Substitutions in a nanobody designed against a DUF4351 protein

The target was a DUF4351 domain-containing protein from Cyanobacteriota, possibly a single domain of it.

Target sequence: MSDFQLPEFLTFEEVAEVDKALLTAQDKFLARVALYSLRVLKQIAEVENLPVGAVTDQQIAEWIAEDATLRQVIGSDASFQNFFTQIVLSSLKQLQQISHDTGVMLDSLTIPQVVGWFEQDAKRRLEQGCL

Starting nanobody: ELQLVESGGGLVQAGGSLTVSCAASGRTDGILAMGWSRQAPGKERELVAGILTDGGTFYADTVKGRFTISRDNAKNTLYLQMNSLKPEDTAMYYCAAFSLEFGGGLKIYWGQGTQVTVSG

Computed backbone of the complex, before any changes:
């Protein structure tokens, strides 16, 4: 009944994969940001004719600032936009870890691979806490 | 509903240190990220620091190396340790939480703020 337009800055395929995942709300949000960040990296790399690893933080920040679909979700408040941009830039480090752990190059990561990594990471954290 | 209450503000000399706190209460299970913004009179609110649920942190360039954000998940309390304070750090400091709401929407919550005044 109410997917509630959550987060329309993602594609249908991205949303569907995260919604199926056995993750907390917090981990689902981090997975959503990682998927958004991955797609933004690939889009900038394609538009600028660069390897994904050559895309700069500034190029990403400028892309986000002009993303009208994202603005529908988070509004035009500069503080909130800036906060979200910093969350996205932070998730790039997580994408590098996912690439390393899966053995899949960043530009070849798929939506299920990213979400699967978050599920495995959540399992590891739970096992360490449950002892 | 999520509620945020800041404390720990006050008057401090330049070069001094201060810790401000933000206690989160109510429906806290949707919190995705927390942070601090500040607003000086006549100026726009600016992001100071943030922390994600995975422990990742970020800072504005103007405070990097001087301020440290941390969170105590057991107490649902966010901290900002401010060292080497300067008169330009004088502002109302606001706690913020980026929350996933029941029904799936995203919302930002703000506290009422705590005043930090740095005298030169």
């Amino acid at each position: 009944m109410s997917d509630f337009q959550l987060p329309e800055f993602l594609t249908f395929e991205e949303v569907a994969e995260v919604d199926k995942a056995l993750l907390t709300a917090q981990d689902k949000f981090l997975a959503r940001v990682a998927l958004y960040s991955l797609r933004v990296l690939k889009q900038i790399a394609e538009v600028e004719n660069l390897p994904v690893g050559a895309v700069t933080d500034q190029q990403i920040a400028e892309w986000i600032a002009e993303d009208a679909t994202l603005r529908q979700v988070i509004g035009s408040d500069a503080s909130f936009q800036n906060f979200f941009t910093q969350i996205v830039l932070s998730s790039l480090k997580q994408l590098q870890q996912i690439s390393h752990d899966t053995g899949v190059m960043l530009d070849s990561l798929t939506i299920p691979q990213v979400v699967g990594w978050f599920e495995q990471d959540a399992k590891r954290r739970l096992e360490q806490g449950c002892l | 509903e999520l509620q945020l209450v800041e404390s720990g503000g006050g008057l401090v000399q330049a070069g001094g240190s201060l810790t401000v706190s933000c206690a989160a209460s109510g429906r806290t299970d949707g919190i995705l990220a927390m942070g601090w913004s500040r607003q000086a009179p006549g100026k726009e609110r600016e992001l100071v620091a943030g922390i994600l649920t995975d422990g990742g942190t970020f800072y504005a360039d103007t405070v990097k190396g001087r301020f440290t954000i941390s969170r105590d998940n057991a107490k649902n309390t966010l901290y900002l340790q401010m060292n080497s304070l300067k008169p330009e750090d004088t502002a109302m400091y606001y706690c913020a939480a980026f929350s996933l709401e029941f029904g799936g929407g995203l919302k930002i919550y703000w506290g009422q703020g705590t005043q930090v005044t740095v005298s030169g």

The site was a largely helical surface where target Phe29, Phe80, Phe83, Phe84 and Ile87 formed a hydrophobic patch, alongside polar Gln26 and Gln86. Below, residues belong to the binder unless assigned to the target, and numbering runs sequentially along each chain, not by an antibody scheme.

Nothing was measured: all structures and effects on binding were computed predictions. Each mutant was built from, and compared with, the best design so far, called the reference.

With G30S/G104S, predicted binding held about steady, so the starting design remained the reference. Position 30, in the first binding loop (CDR1), made no lasting contact with either side chain. In CDR3, Gly104 had grazed target Leu6, whereas serine found no regular partner. Elsewhere, Ser37 and the Leu47 backbone gained hydrogen bonds to target Ser79, perhaps offset by Ala33 leaving target Phe83.

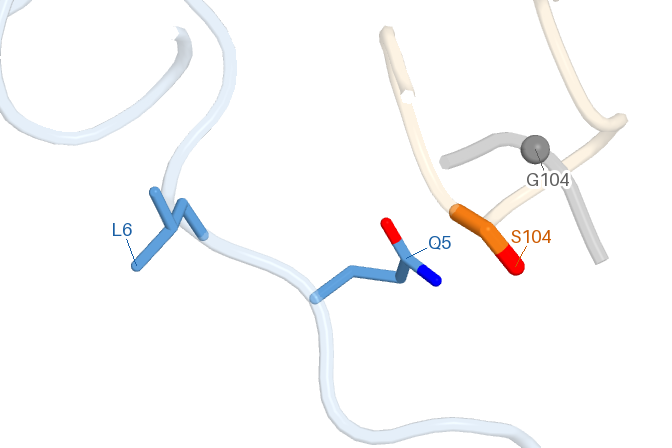
G104S is shown with target Gln5 and Leu6, with the old residue gray, the new one orange and the target's residues blue. In every panel, a dashed line is a polar contact in that particular model; some don't hold up in repeat predictions, and the text doesn't count them.

Predicted affinity after G50L was reduced. Gly50, in CDR2, had lain just within reach of target Phe83, and the mutant could not be placed reliably on the target. There may have been too little room for leucine.

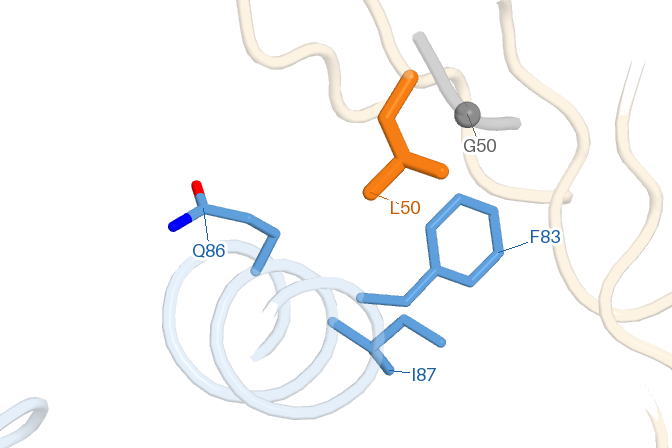
G50L is shown with target Phe83, Gln86 and Ile87.

For G104N/I108L, computed affinity went up, making this mutant the reference. Asn104 brushed target Gln5 and Pro7 instead of Leu6, while Leu108, also in CDR3, rested against target Phe80 as isoleucine had. Leu52 lost its packing against target Ile87. These contacts did not explain the gain.

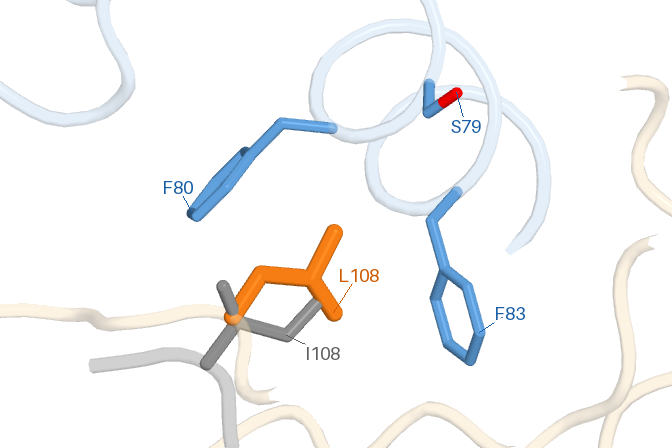
I108L is shown with target Ser79, Phe80 and Phe83.

Engineered into the reference, N104G/K107L greatly loosened predicted binding. Asn104 had only skimmed target Gln5 and Pro7, and Lys107 target Phe80. No dependable model of the new complex emerged, leaving the cause unclear.

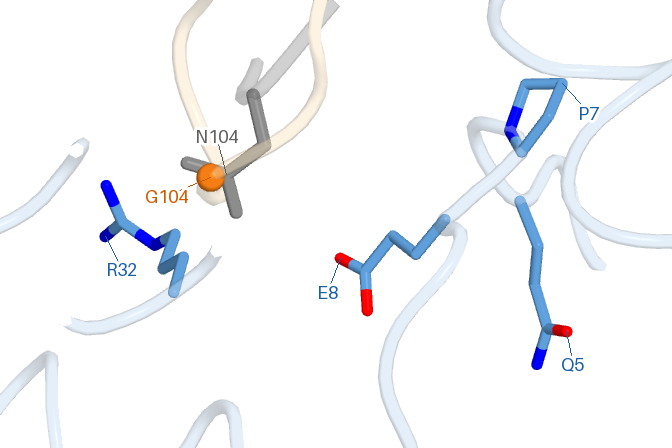
N104G is shown with target Gln5, Pro7, Glu8 and Arg32.

F58Y left the nanobody a far weaker predicted binder. Phe58, in CDR2, had lain against target Phe83 and Gln86, but the mutant had no well-defined placement. Tyrosine adds only a hydroxyl, which may have been crowded or buried without a hydrogen-bond partner.

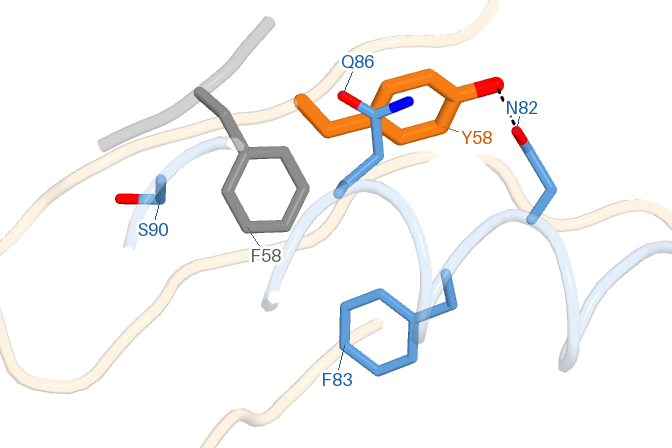
F58Y is shown with target Asn82, Phe83, Gln86 and Ser90.

Carrying L52I/G103S, the modelled complex appeared more stable, and this mutant became the reference. In CDR2, Leu52 had merely grazed target Leu30 and Ile87, whereas Ile52 settled against the latter. Isoleucine branches nearer the backbone, which may have suited that spot. In CDR3, Ser103 just reached target Gln5, where glycine had made no lasting contact. The Ile31 backbone also gained a hydrogen bond to target Gln26. Neither substitution could be credited alone.

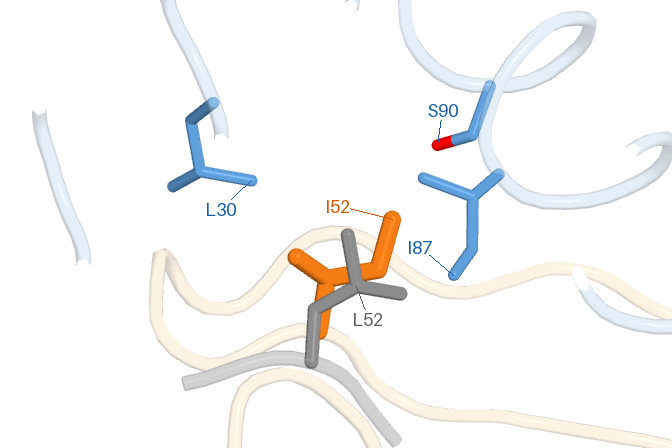
L52I is shown with target Leu30, Ile87 and Ser90.

With I52L/L108I, predicted binding weakened sharply. Position 52 still met target Ile87, but position 108 exchanged target Ser79 and Phe83 for Ile74, keeping Phe80. The nanobody shifted, losing the Ile31 hydrogen bond and Trp110's contact with target Ser79. New contacts, including a Ser37 hydrogen bond to that serine, apparently did not compensate.

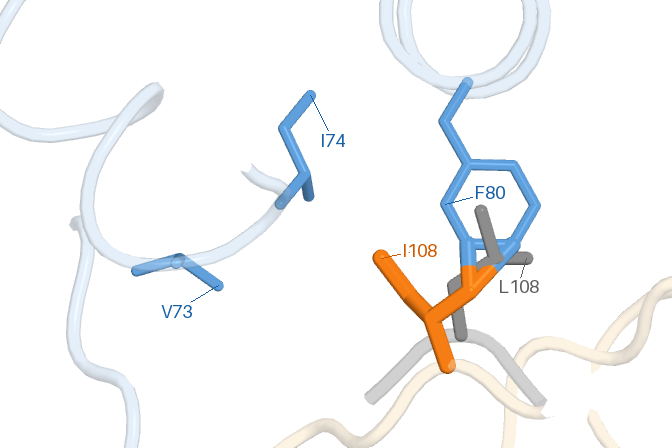
L108I is shown with target Val73, Ile74 and Phe80, with the old binder laid onto the new pose.

Predicted affinity after D29Y/F98W was greatly reduced. Asp29, in CDR1, had only brushed target Gln26, whereas Phe98, in CDR3, had nestled among target Phe80, Phe83, Phe84 and Ile87. Tryptophan may have been too large there, but the mutant could not be positioned with confidence, and Tyr29 might also have contributed.

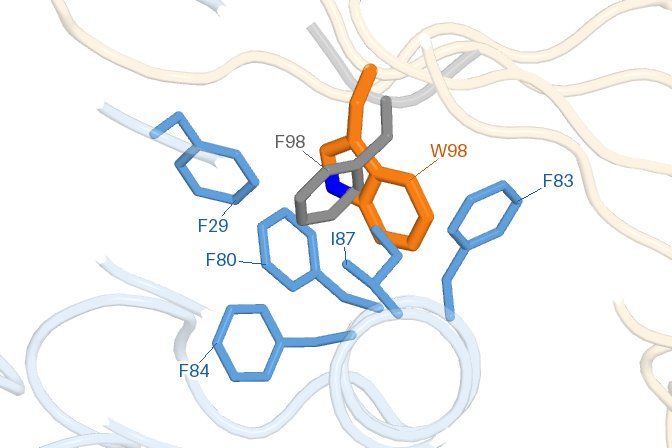
F98W is shown with target Phe29, Phe80, Phe83, Phe84 and Ile87, with the mutant laid onto the earlier design's pose.

For D29L, computed affinity went down. Leucine grazed target Gln26, as aspartate had, and also Ala25. Thr53 gained packing against target Gln26, but the Ile31 backbone lost its hydrogen bond to that residue. A hydrophobic side chain probably had little to gain at this edge.

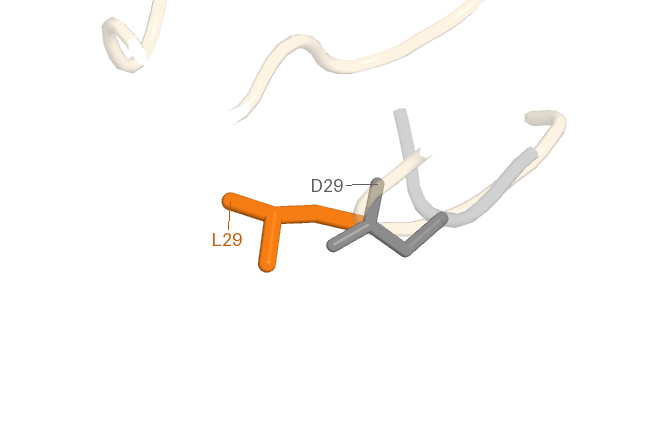
D29L is shown with the old binder laid onto the new pose and no target residue close enough to draw.

Engineered into the reference, D54L/L106Y/K107V tightened predicted binding, and all three substitutions were carried forward. In CDR3, Leu106 had contacted target Phe29 and Phe80; Tyr106 lay against target Phe9, Phe29 and Val73, plausibly suiting that aromatic surface. Val107 only skimmed target Phe80, like lysine before it. In CDR2, position 54 traded a hydrogen bond to target Gln94 for glancing contacts with target Gln26, Asp27, Leu30 and Arg125. Elsewhere, Thr53 met target Gln26 and Leu100 left target Ala25.

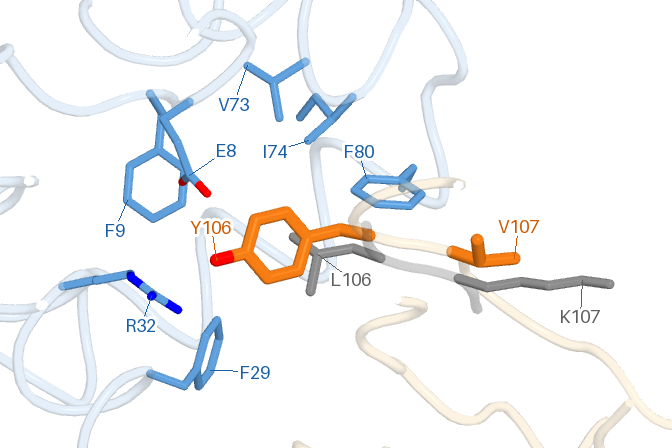
L106Y/K107V is shown with target residues including Phe9, Phe29, Val73 and Phe80.

L108I left the nanobody a weaker predicted binder. Both isomers packed against target Phe80 and Phe83, so the contacts offered no explanation. This single substitution nevertheless isolated a preference for leucine, presumably a matter of shape.

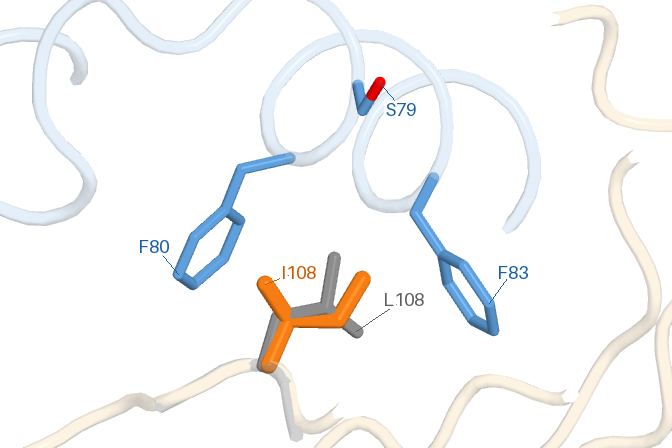
L108I is shown with target Ser79, Phe80 and Phe83.

Carrying G105P/Y106L, the modelled complex appeared much less stable than the reference. Leu106 kept target Phe29 and picked up Phe80, but lost Phe9 and Val73. Pro105 brushed target Gln5, where glycine had lacked a partner. The nanobody moved, and Phe98 parted from target Phe29. Losing the tyrosine ring, stiffening the loop with proline, or both could have been responsible.

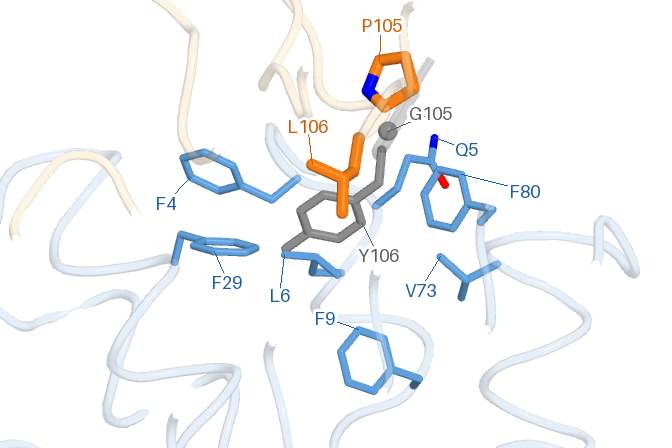
G105P/Y106L is shown with target residues including Gln5, Phe9, Phe29, Val73 and Phe80.

With L54D, predicted binding improved, giving a new reference. Leucine's glancing contacts gave way to packing of both Asp54 and Thr53 against target Leu30, although the earlier hydrogen bond to target Gln94 did not reappear. Aspartate may have suited the partly polar surroundings. The reversal suggested that the earlier triple mutant had owed its gain to L106Y/K107V.

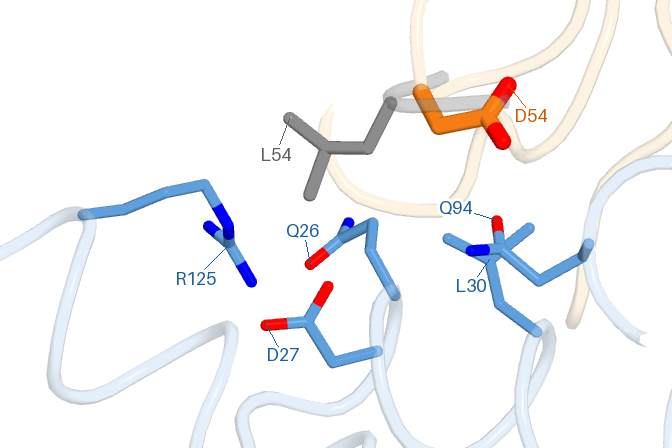
L54D is shown with target Gln26, Asp27, Leu30, Gln94 and Arg125.

Predicted affinity after I52M/L108Y was much reduced. Met52 still met target Ile87, but Tyr108 kept only target Phe80, losing Ser79 and Phe83. The nanobody changed position, and Phe58 came against target Ile87. Tyrosine may not have fitted leucine's space, though methionine could have shared the blame.

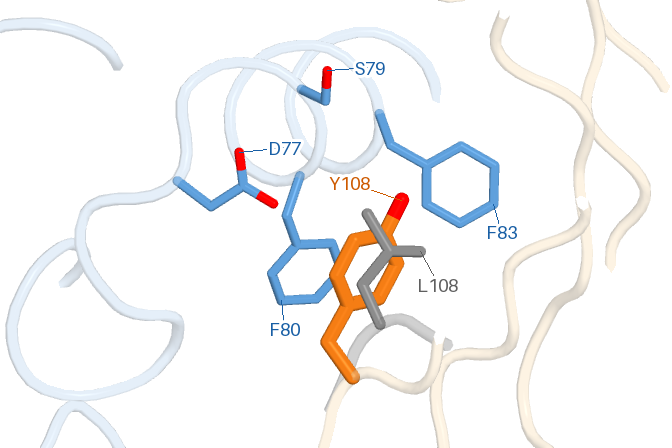
L108Y is shown with target Asp77, Ser79, Phe80 and Phe83.

For D54G/L108V, computed affinity fell steeply. Gly54 hardly reached target Leu30, and Thr53 lost its packing there. Val108 retained target Phe80 but not Ser79 or Phe83. Both smaller residues probably left the interface underfilled.

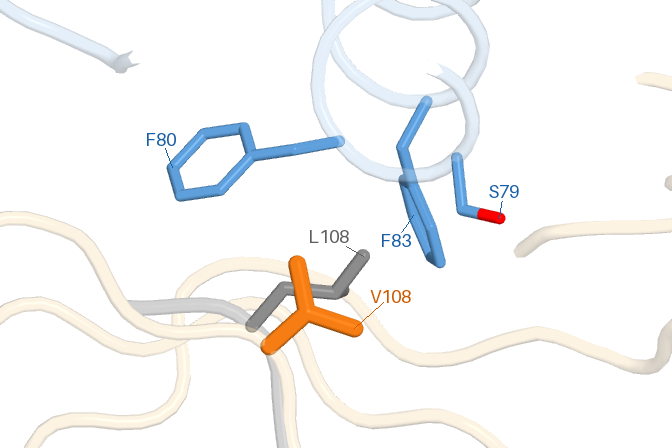
L108V is shown with target Ser79, Phe80 and Phe83.

Engineered into the reference, A33F/I52Y/F98M greatly loosened predicted binding. In CDR1, Phe33 kept target Phe83 and added Ile87. Tyr52 kept target Ile87, hydrogen-bonded to its backbone and reached target Leu30 and Ser90. However, Met98 held only target Phe29 and Phe80, losing Phe83, Phe84 and Ile87, while Lys64 approached the like-charged target Lys93. Losses in the aromatic core may have outweighed the additions around it.

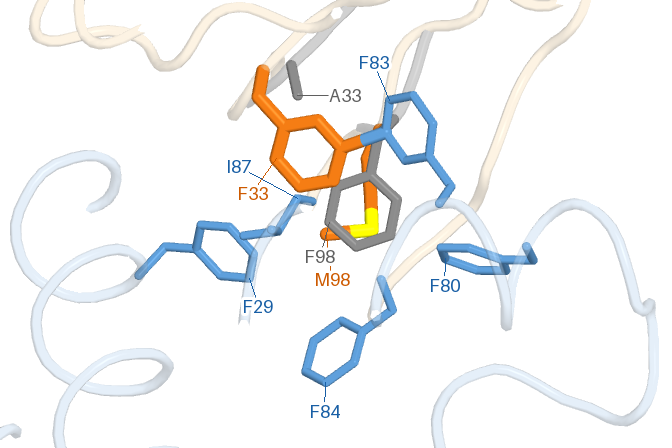
A33F/F98M is shown with target Phe29, Phe80, Phe83, Phe84 and Ile87.

L32Q/D54W/F98L left the nanobody a far weaker predicted binder. In CDR1, Gln32 kept leucine's contacts with target Gln26 and Phe29, though with a more polar side chain. Trp54 lay against target Arg125 instead of Leu30, and Leu98 fell short of target Phe84 and Ile87. Poorer filling of the hydrophobic patch was plausible, but no substitution was isolated.

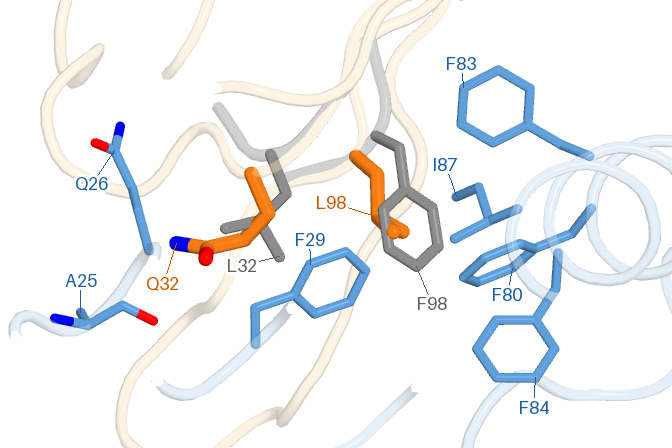
L32Q/F98L is shown with target residues including Gln26, Phe29, Phe80, Phe83, Phe84 and Ile87.

The best design was the reference produced by L54D. It differed from the start by L52I/G103S/G104N/L106Y/K107V/I108L and was predicted to bind far better, with a confidently modelled interface.

Final nanobody: ELQLVESGGGLVQAGGSLTVSCAASGRTDGILAMGWSRQAPGKERELVAGIITDGGTFYADTVKGRFTISRDNAKNTLYLQMNSLKPEDTAMYYCAAFSLEFSNGYVLYWGQGTQVTVSG

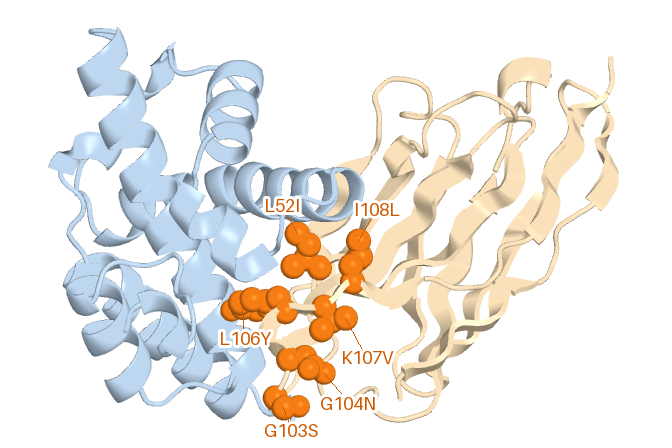
The whole final complex is shown with the target pale blue, the binder pale orange and side chains that differ from the start as orange spheres.

Overall, the predictions favored closely fitted hydrophobic side chains in CDR3. Phe98 sat among target Phe29, Phe80, Phe83, Phe84 and Ile87; Tyr106 covered target Phe9, Phe29 and Val73; and Leu108 spanned target Ser79, Phe80 and Phe83. Around them, the favored design placed Ile52 against target Ile87, Phe58 against target Gln86, Asp54 against target Leu30, and Asp29 and Leu32 by target Gln26. Single substitutions supported Asp29, Gly50, Asp54, Phe58 and Leu108, whereas the evidence for Ile52, Phe98 and Tyr106 came from combined changes. The predictions argued against replacing Phe98, putting leucine at 29, 50 or 54, adding a hydroxyl at 58, or reshaping Leu108. Side-chain shape appeared to matter more than added bulk or hydrophobicity.